Engineer: The target is an LTXXQ motif family protein from Flavobacteriaceae, or possibly one domain of it. The site is a largely helical patch, and the binder is an antibody Fv.

Target sequence: MKKIFFSTLFLFAISNVTFAQEKKEADAKTLAKAELNELVAEITLDNSLENGLYMLLVYKHDALAKATSDNERNAVYETMKSKLDGSLTPEQLKKLKSNKKLYENLIK

Starting design: VH: QVQLVQSGAEVKKPGASVKVSCKAFGYTLTDHDIHWVRQAPGQGLEWVGWIDPRFLLTNYAQKFQGRVTMTRDTSISTAYMELSRLRSDDTAVYYCAREYDPIGGLDIWGQGTMVTVSS VL: DIQMTQSPSSVSASVGDRVTIACRASESIEDKLNWYQQRPGKAPQLLIYAASKLHSGVPSRFSGSGSGTDFTLTINSLQPEDFATYYCQQGIRGPFTFGGGTKLEIK

The predicted pose of the binder on its target:
């Protein structure tokens, strides 16, 4: 099965749902910030990595709110796992994975 | 039509820094990760790191940690790799390469940038 | 880090021969194995991804097989343009390490 790349899955026309879109974006940022706060309590991140992971978490919540199938949701989970695992050092990742509940919540 | 075009060869002294550019043509830079791979003369391929140009996420091989920085400028569709505190064993051709689908390997490579470090 | 070991380091063969090149990972990488061809003085080119899938435009005489830790690139009916160095690379997690390469020389 061809792996669905992040940008291809989530190109939406912006034209039609101004208020609902604005609320979904605000909800995604709120959820992402809460998850980021838990993450930085567990591992040390420099400012650049922290900002990138925040944006990735915002992406996750926005994409999941828009997903309409299990295939779309699973593609988001795969993207989150790939990007999160790939952006941390081995030491950071080992520490994060020792908190299995947090790790799973960040991906899903 | 899809291609990556890198900046020209560099000659540097030990202790200096080099910044190699990699301009993407024929696709949107933020749609695919960019990997940097180097090859010392007569040697094999060595992975340096990657950047997700959408989220500015990076990861570097341990031997480059603290000396390499990967960045991008989406307004000119360009990725960069900067390597600091150069030493003679950093002499290599540096390639940028686009990740095809996350399962599908590095499908488009730049032409390579020779970086020579000599006193 | 996942170590990738290629063998042989070099091979000489004649046009028309069948050549196999092995790549072994130090731990399971599932099917996340890529093969590249690098001709002298050129950038590498993707041949095979996901262990066995041919990249667009790659001749059918190239094939890949394997999963887990043991992988093989096969070139059937070797052609003069196949003179090159071949590299495997694991794509399962960073650092995305390469094998040491196999230089194919045509007699």
């Amino acid at each position: 099965m061809k792996k669905i790349f992040f940008s291809t899955l989530f190109l939406f026309a912006i034209s039609n749902v101004t208020f609902a879109q604005e609320k979904k974006e605000a909800d995604a940022k709120t959820l992402a910030k809460a998850e980021l706060n838990e993450l930085v309590a567990e591992i040390t991140l420099d400012n650049s990595l922290e900002n990138g992971l925040y944006m990735l978490l915002v992406y996750k919540h926005d994409a999941l709110a828009k997903a309409t199938s299990d295939n779309e949701r699973n593609a988001v989970y795969e993207t989150m796992k790939s990007k999160l695992d790939g952006s941390l050092t081995p030491e950071q990742l080992k520490k994060l994975k020792s908190n299995k509940k947090l790790y799973e919540n960040l991906i899903k | 039509q899809v291609q990556l075009v890198q900046s020209g060869a560099e000659v540097k002294k030990p202790g200096a820094s080099v910044k190699v550019s990699c301009k993407a043509f024929g696709y949107t830079l933020t749609d695919h990760d960019i990997h940097w791979v180097r090859q010392a003369p007569g040697q094999g391929l060595e992975w340096v790191g990657w950047i997700d140009p959408r989220f500015l996420l990076t990861n570097y091989a341990q031997k480059f940690q603290g000396r390499v920085t990967m960045t991008r400028d989406t307004s000119i569709s360009t990725a960069y790799m900067e390597l600091s505190r150069l030493r003679s064993d950093d002499t290599a051709v540096y390639y940028c390469a686009r990740e095809y689908d996350p399962i599908g390997g590095l499908d488009i490579w730049g032409q390579g940038t020779m970086v020579t470090v000599s006193s | 880090d996942i170590q990738m070991t290629q063998s042989p380091s070099s091979v000489s063969a004649s046009v028309g021969d069948r050549v196999t090149i092995a790549c072994r990972a130090s731990e399971s990488i599932e099917d996340k194995l890529n093969w590249y061809q690098q001709r002298p003085g050129k950038a590498p080119q993707l041949l095979i991804y996901a262990a066995s899938k041919l990249h667009s435009g790659v001749p059918s005489r190239f094939s890949g097989s394997g999963s887990g830790t043991d992988f093989t690139l096969t070139i059937n009916s070797l052609q003069p343009e196949d003179f090159a160095t071949y590299y495997c690379q694991q794509g399962i997690r960073g650092p995305f390490t390469f094998g040491g390469g196999t230089k194919l020389e045509i007699k």

How do they meet?

Analyst: The structures and outcomes here all come from computation, not laboratory measurement. Numbering runs sequentially along each chain rather than following an antibody scheme.

At the start, heavy Phe55 lies against target Met55, Leu56 and Tyr59, and heavy Leu57 against target Gly52, Leu53 and Ser87. Heavy Asp33 and Asp52 form salt bridges with target Lys83. Heavy Trp50 and Asn59 rest on target Gly86, and the asparagine also hydrogen-bonds to the backbone of target Gly86 and Leu88. Each step is compared with the template, meaning the best design so far.

Engineer: The first step is heavy L57V, in CDR-H2. What happens?

Analyst: It is predicted to bind far worse. Leucine reaches target Gly52, Leu53 and Ser87, whereas with valine the antibody cannot be placed reliably on the target. Valine is shorter and branches next to the backbone, so it may fail to fill the same space, though there are no new contacts to check that against.

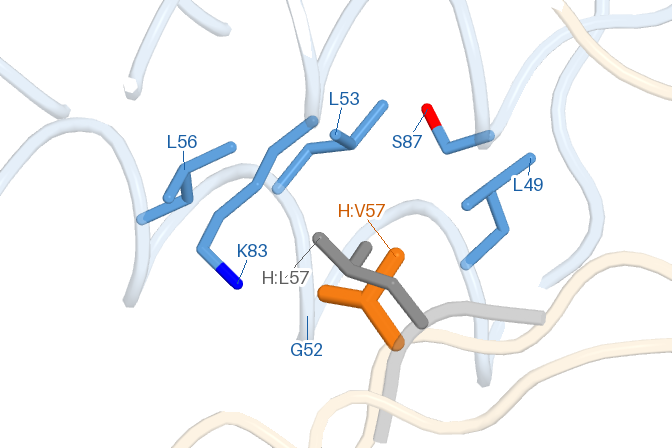
Heavy L57V, with the old side chain in gray, the new one in orange and target residues, including Gly52, Leu53 and Ser87, in blue. The close-ups each come from a single predicted structure, whose polar contacts are dashed; the text counts only contacts that most of the models share.

Engineer: What about heavy H32F, in CDR-H1?

Analyst: Predicted binding is about the same. Neither histidine nor phenylalanine keeps steady contact with the target, so the more hydrophobic ring seems to have nothing to work on. The starting design remains the template.

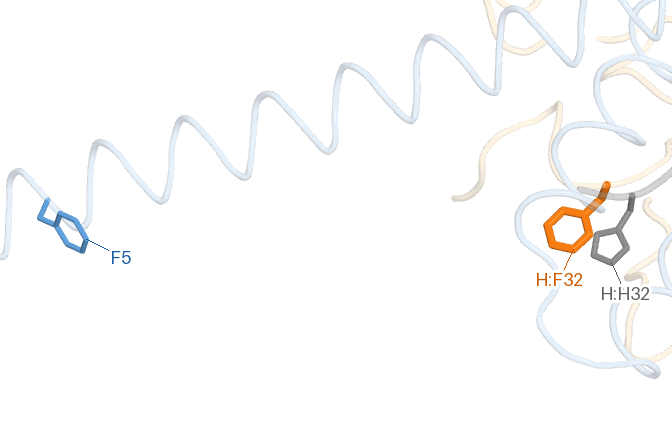
Heavy H32F, shown with target Phe5.

Engineer: And heavy T58K, in CDR-H2?

Analyst: This one is predicted to bind better. Threonine only grazes target Ser87, and lysine does the same. The side chain becomes longer and positively charged, but the contacts do not explain the gain. Heavy T58K enters the template.

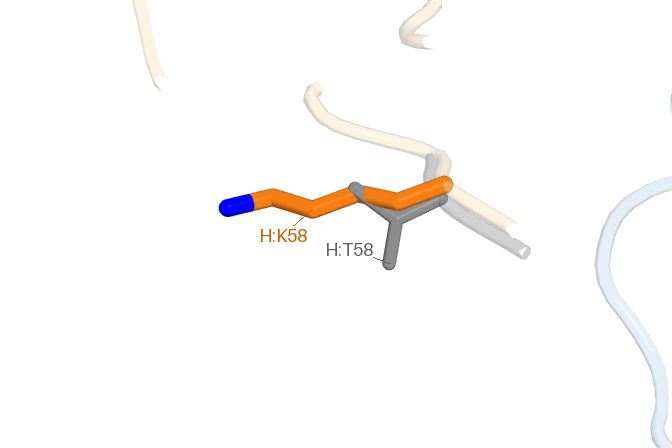
Heavy T58K, with no target residue near enough to draw.

Engineer: How does heavy G104R, in CDR-H3, fare?

Analyst: It is expected to bind about as well as the template. Like glycine, arginine finds no lasting partner on the target. Elsewhere, heavy Leu57 gains contact with target Leu56, without an evident benefit. Glycine stays.

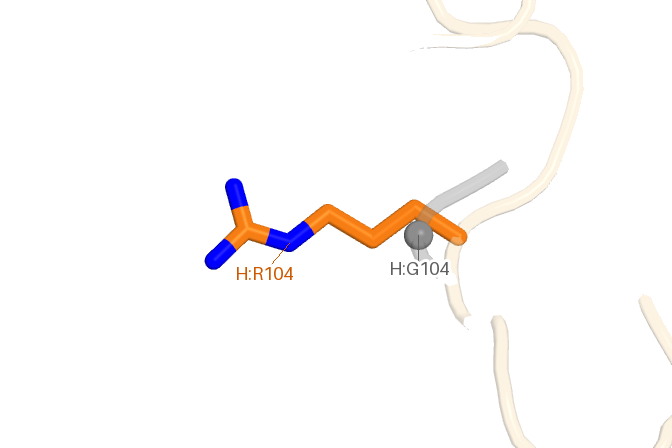
Heavy G104R, with no target residue in drawing range.

Engineer: What does heavy F55L do in CDR-H2?

Analyst: The variant is predicted to bind worse. Phenylalanine spans target Met55, Leu56 and Tyr59, while leucine keeps the methionine and leucine but loses the tyrosine. Heavy Asp52 also stops packing against target Lys83. Hydrophobicity alone seems insufficient here, and the ring's reach and flat shape probably matter.

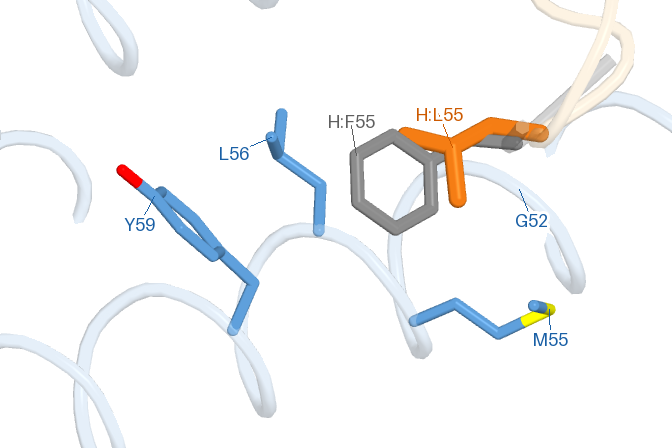
Heavy F55L beside target Gly52, Met55, Leu56 and Tyr59.

Engineer: What comes of light I92E, in CDR-L3?

Analyst: Better binding is predicted. Isoleucine has no steady target contact, whereas glutamate just brushes target Lys81, and heavy Leu57 gains contact with target Leu56. A negative charge near that lysine may help, although no salt bridge appears. Light I92E joins heavy T58K in the template.

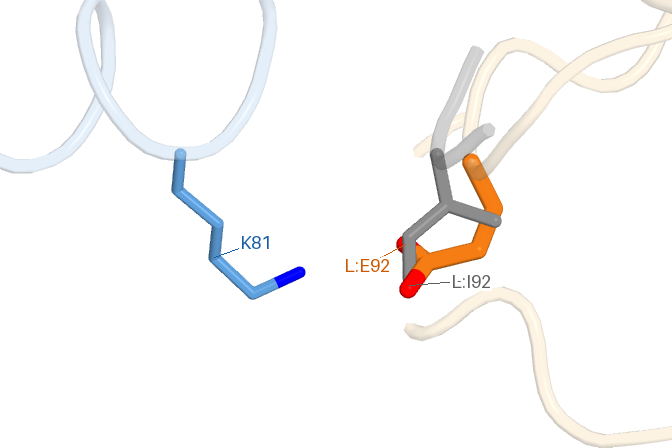
Light I92E, shown with target Lys81.

Engineer: And heavy Y100D, in CDR-H3?

Analyst: Predicted binding hardly moves. Exchanging a large aromatic residue for a small acid is a drastic chemical change, but neither engages the target steadily, which probably explains the indifference. The template keeps tyrosine.

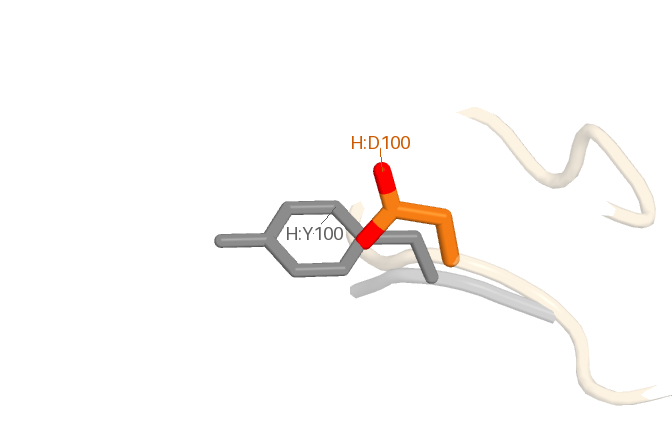
Heavy Y100D, with no target residue close enough to show.

Engineer: What happens with heavy L57K, in CDR-H2?

Analyst: That design is predicted to bind far worse. The template's leucine nestles among target Gly52, Leu53, Leu56 and Ser87, and with lysine no dependable arrangement of the complex emerges. A likely reason is the cost of burying a charge in mostly nonpolar surroundings.

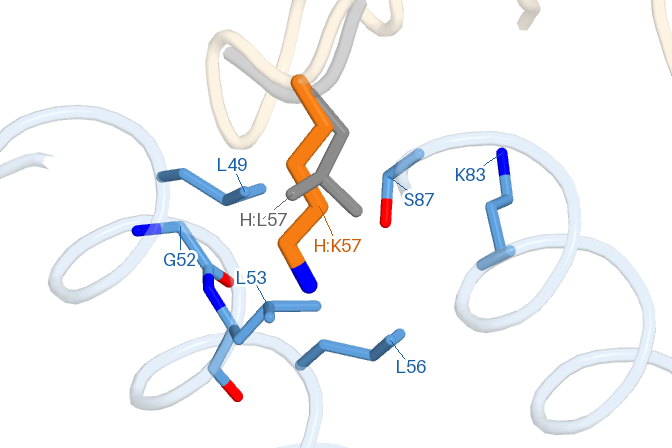
Heavy L57K laid onto the earlier design's pose, among target residues including Gly52, Leu53, Leu56 and Ser87.

Engineer: How about light G91A, in CDR-L3?

Analyst: Modelled binding is essentially unchanged. Glycine makes no consistent target contact, and alanine's added methyl group creates none. The substitution is not carried forward.

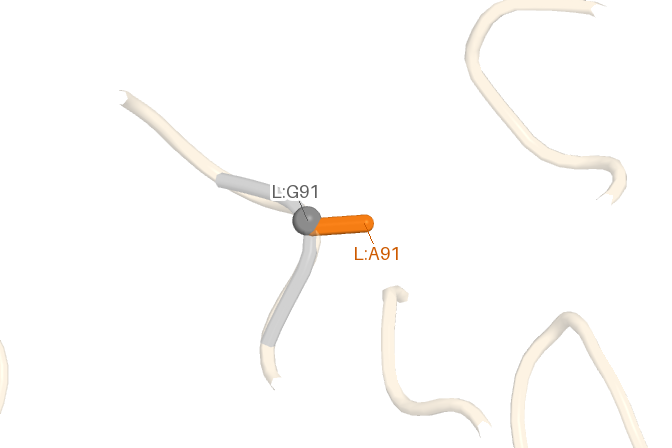
Light G91A, with no target residue near enough to appear.

Engineer: What is the effect of heavy I103F, in CDR-H3?

Analyst: It is predicted to bind much as the template does. Isoleucine only skims target Glu78, while phenylalanine settles against target Glu78 and Ser82, and heavy Pro102 gains contact with target Thr79. These partners are polar, so covering them with hydrophobic groups may earn little. Isoleucine stays.

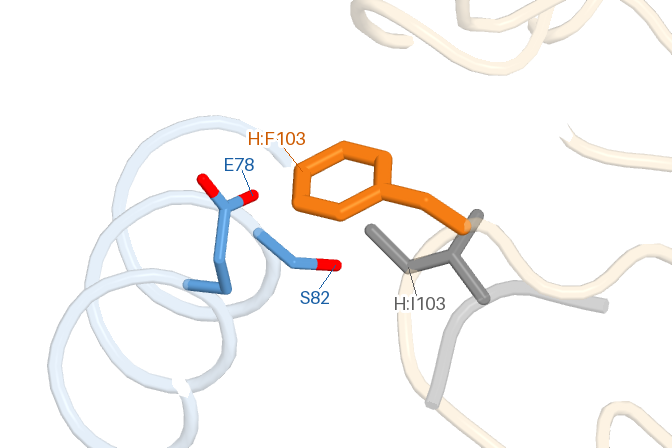
Heavy I103F beside target Glu78 and Ser82.

Engineer: And heavy I103S, at the same position?

Analyst: Again, predicted binding is about level. Serine gives up isoleucine's faint contact with target Glu78 and makes no steady replacement. With both a large ring and a small polar group tolerated, this position seems to contribute little. The template is unchanged.

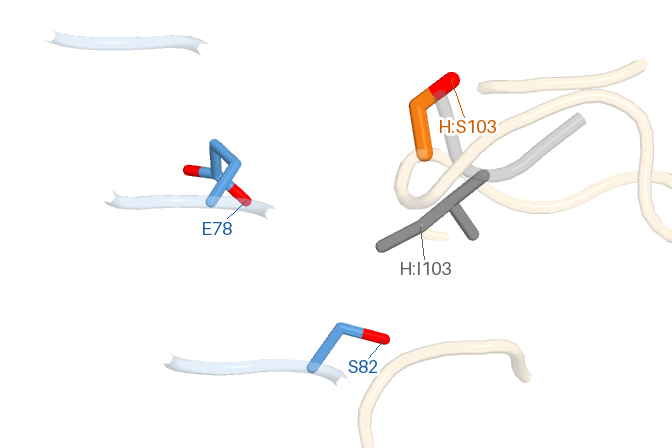
Heavy I103S, shown with target Glu78 and Ser82.

Engineer: What about heavy F55Y, in CDR-H2?

Analyst: The prediction is worse binding. Tyrosine keeps phenylalanine's contacts with target Met55 and Leu56 but loses target Tyr59, and heavy Leu57 loses target Leu56. The only addition is a hydroxyl, whose bulk or need for a polar partner may shift the ring and disturb the neighboring fit.

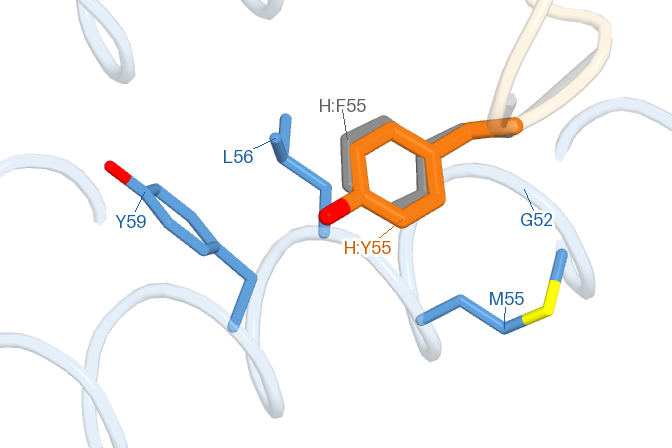
Heavy F55Y with target Gly52, Met55, Leu56 and Tyr59.

Engineer: How does heavy N59D, also in CDR-H2, turn out?

Analyst: It is predicted to bind worse. Asparagine hydrogen-bonds to the backbone of target Gly86 and Leu88, whereas aspartate retains only a glancing contact with that glycine. The two side chains are similar in size, but aspartate lacks the amide group that can donate hydrogen bonds to backbone carbonyls, which plausibly explains the loss.

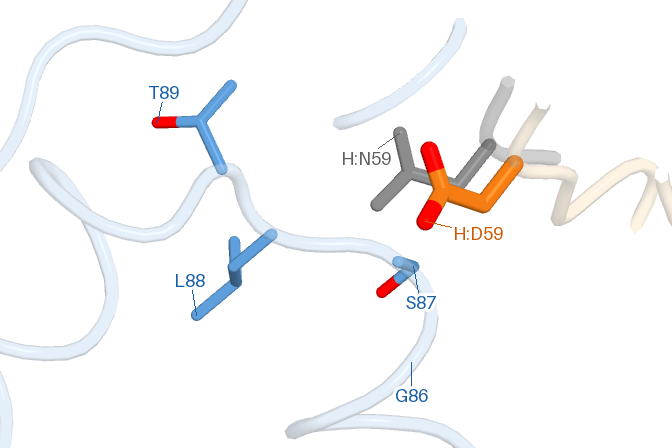
Heavy N59D beside target Gly86, Ser87, Leu88 and Thr89.

Engineer: And heavy N59Y?

Analyst: This variant is also expected to bind worse. Tyrosine lies along target Gly86, Ser87, Leu88 and Thr89, but asparagine's backbone hydrogen bonds are gone. Together with the aspartate result, this suggests that those bonds are worth more here than broader contact.

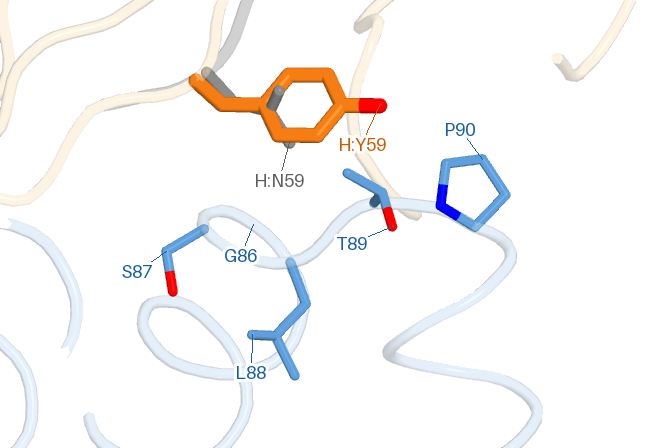
Heavy N59Y with the target stretch from Gly86 to Pro90.

Engineer: What does heavy F55W do in that same loop?

Analyst: Predicted binding gets worse. Tryptophan keeps target Met55, Leu56 and Tyr59 and adds target Lys83. Meanwhile, heavy Leu57 trades its contact with target Leu56 for one with target Lys83, so the larger ring may be displacing it. Reaching target Tyr59 is evidently not enough, and the leucine, tyrosine and tryptophan results together point to a close fit for phenylalanine.

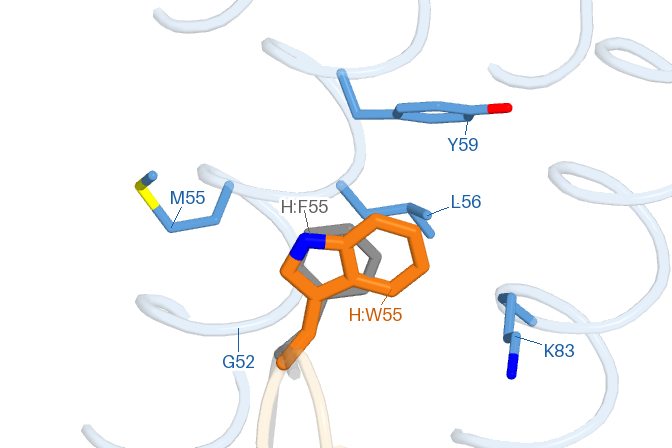
Heavy F55W among target Gly52, Met55, Leu56, Tyr59 and Lys83.

Engineer: What follows from heavy W50R, in CDR-H2?

Analyst: It is predicted to bind worse. In the template, tryptophan rests on target Gly86 and hydrogen-bonds to its backbone. Arginine bonds to the backbone of target Ser82 instead, while heavy Asn59 gains packing against target Gly86. Glycine leaves the backbone exposed to a broad, flat ring, and the new contacts apparently do not replace that fit.

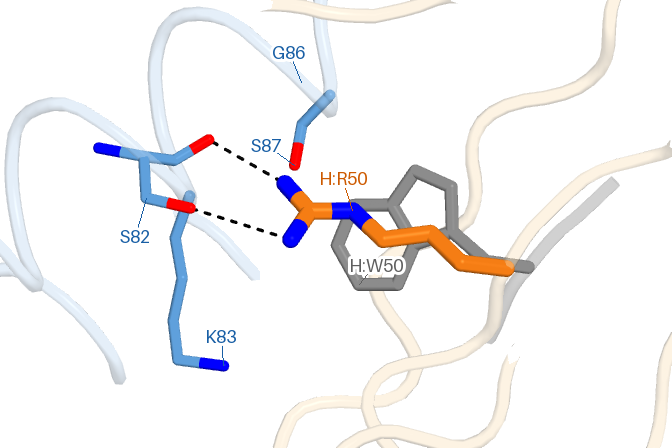
Heavy W50R beside target Ser82, Lys83, Gly86 and Ser87.

Engineer: How about light G94I, in CDR-L3?

Analyst: The design is predicted to bind better. Glycine has no steady target contact, while isoleucine reaches target Gly86. Heavy Trp50 also gains contact with target Lys83, and light Lys32 forms a salt bridge with target Glu78. The added bulk may fill a gap and settle the light chain against the target, though the direct and indirect effects cannot be separated. Light G94I enters the template.

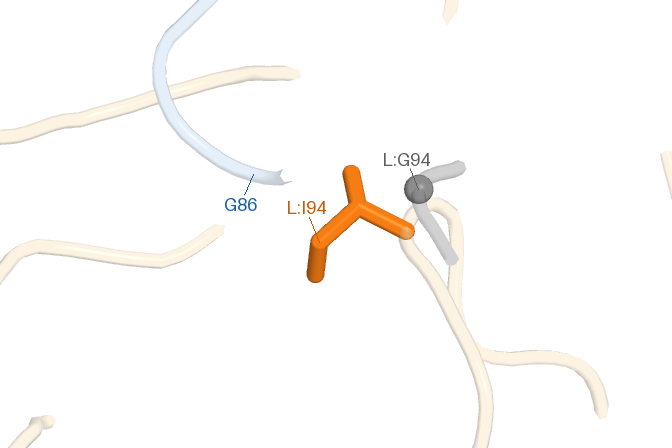
Light G94I, shown with target Gly86.

Engineer: And heavy L57I, in CDR-H2?

Analyst: Far worse binding is predicted. Isoleucine keeps target Gly52, Leu56 and Ser87 but loses target Leu53. Heavy Asn59 gains a hydrogen bond to the backbone of target Ser87, while light Lys32 comes close to the like charge of target Lys81. Isoleucine is as large as leucine but branches earlier, as valine does, so shape seems to matter as well as hydrophobicity. Leucine stays.

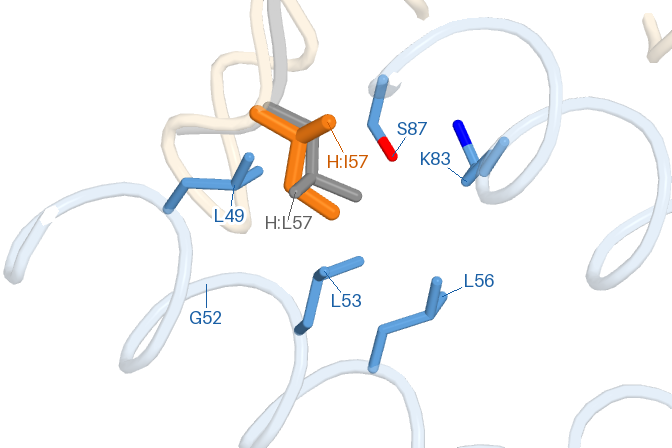
Heavy L57I among target residues including Gly52, Leu53, Leu56 and Ser87.

Engineer: Which design is best overall?

Analyst: The one carrying heavy T58K, light I92E and light G94I. It is predicted to bind far better than the starting design, and its interface is modelled with confidence.

Final design: VH: QVQLVQSGAEVKKPGASVKVSCKAFGYTLTDHDIHWVRQAPGQGLEWVGWIDPRFLLKNYAQKFQGRVTMTRDTSISTAYMELSRLRSDDTAVYYCAREYDPIGGLDIWGQGTMVTVSS VL: DIQMTQSPSSVSASVGDRVTIACRASESIEDKLNWYQQRPGKAPQLLIYAASKLHSGVPSRFSGSGSGTDFTLTINSLQPEDFATYYCQQGERIPFTFGGGTKLEIK

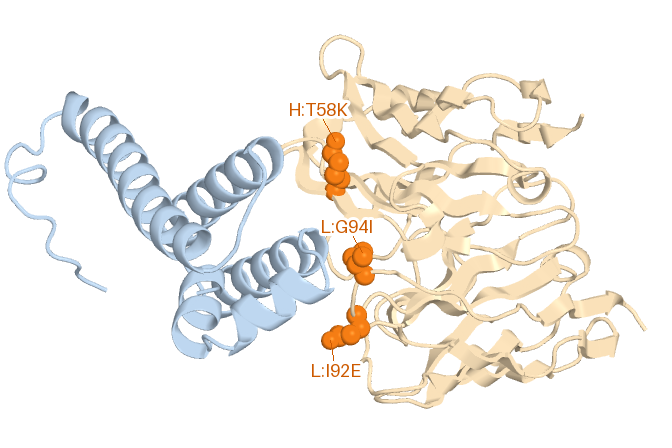
The whole final complex, with the target in pale blue, the binder in pale orange and the side chains of heavy T58K, light I92E and light G94I as orange spheres.

Engineer: So what does this target want from a binder?

Analyst: The predictions favor a closely fitted heavy CDR-H2. Heavy position 57 is the most sensitive of those tried and wants leucine against target Gly52, Leu53, Leu56 and Ser87. Heavy position 55 wants phenylalanine across target Met55, Leu56 and Tyr59. Heavy Trp50 supplies a flat ring and a backbone hydrogen bond at target Gly86, and heavy Asn59 supplies an amide for the backbone of target Gly86 and Leu88. Heavy Asp33 and Asp52 pair with target Lys83 in both the starting and final designs, though no substitution tests them.

Around that core, the predictions favor isoleucine at light position 94 beside target Gly86, glutamate at light position 92 near target Lys81, and lysine at heavy position 58, for reasons the contacts leave open. They are indifferent to the substitutions tried at heavy positions 32, 100, 103 and 104 and light position 91.

They argue against early branching or a lysine's charge at heavy position 57, resizing or adding a hydroxyl to heavy Phe55, and giving up the ring of heavy Trp50 or the hydrogen bonds of heavy Asn59. Extra contact alone is a poor guide: the predicted gains come from leaving those core side chains intact and changing their surroundings.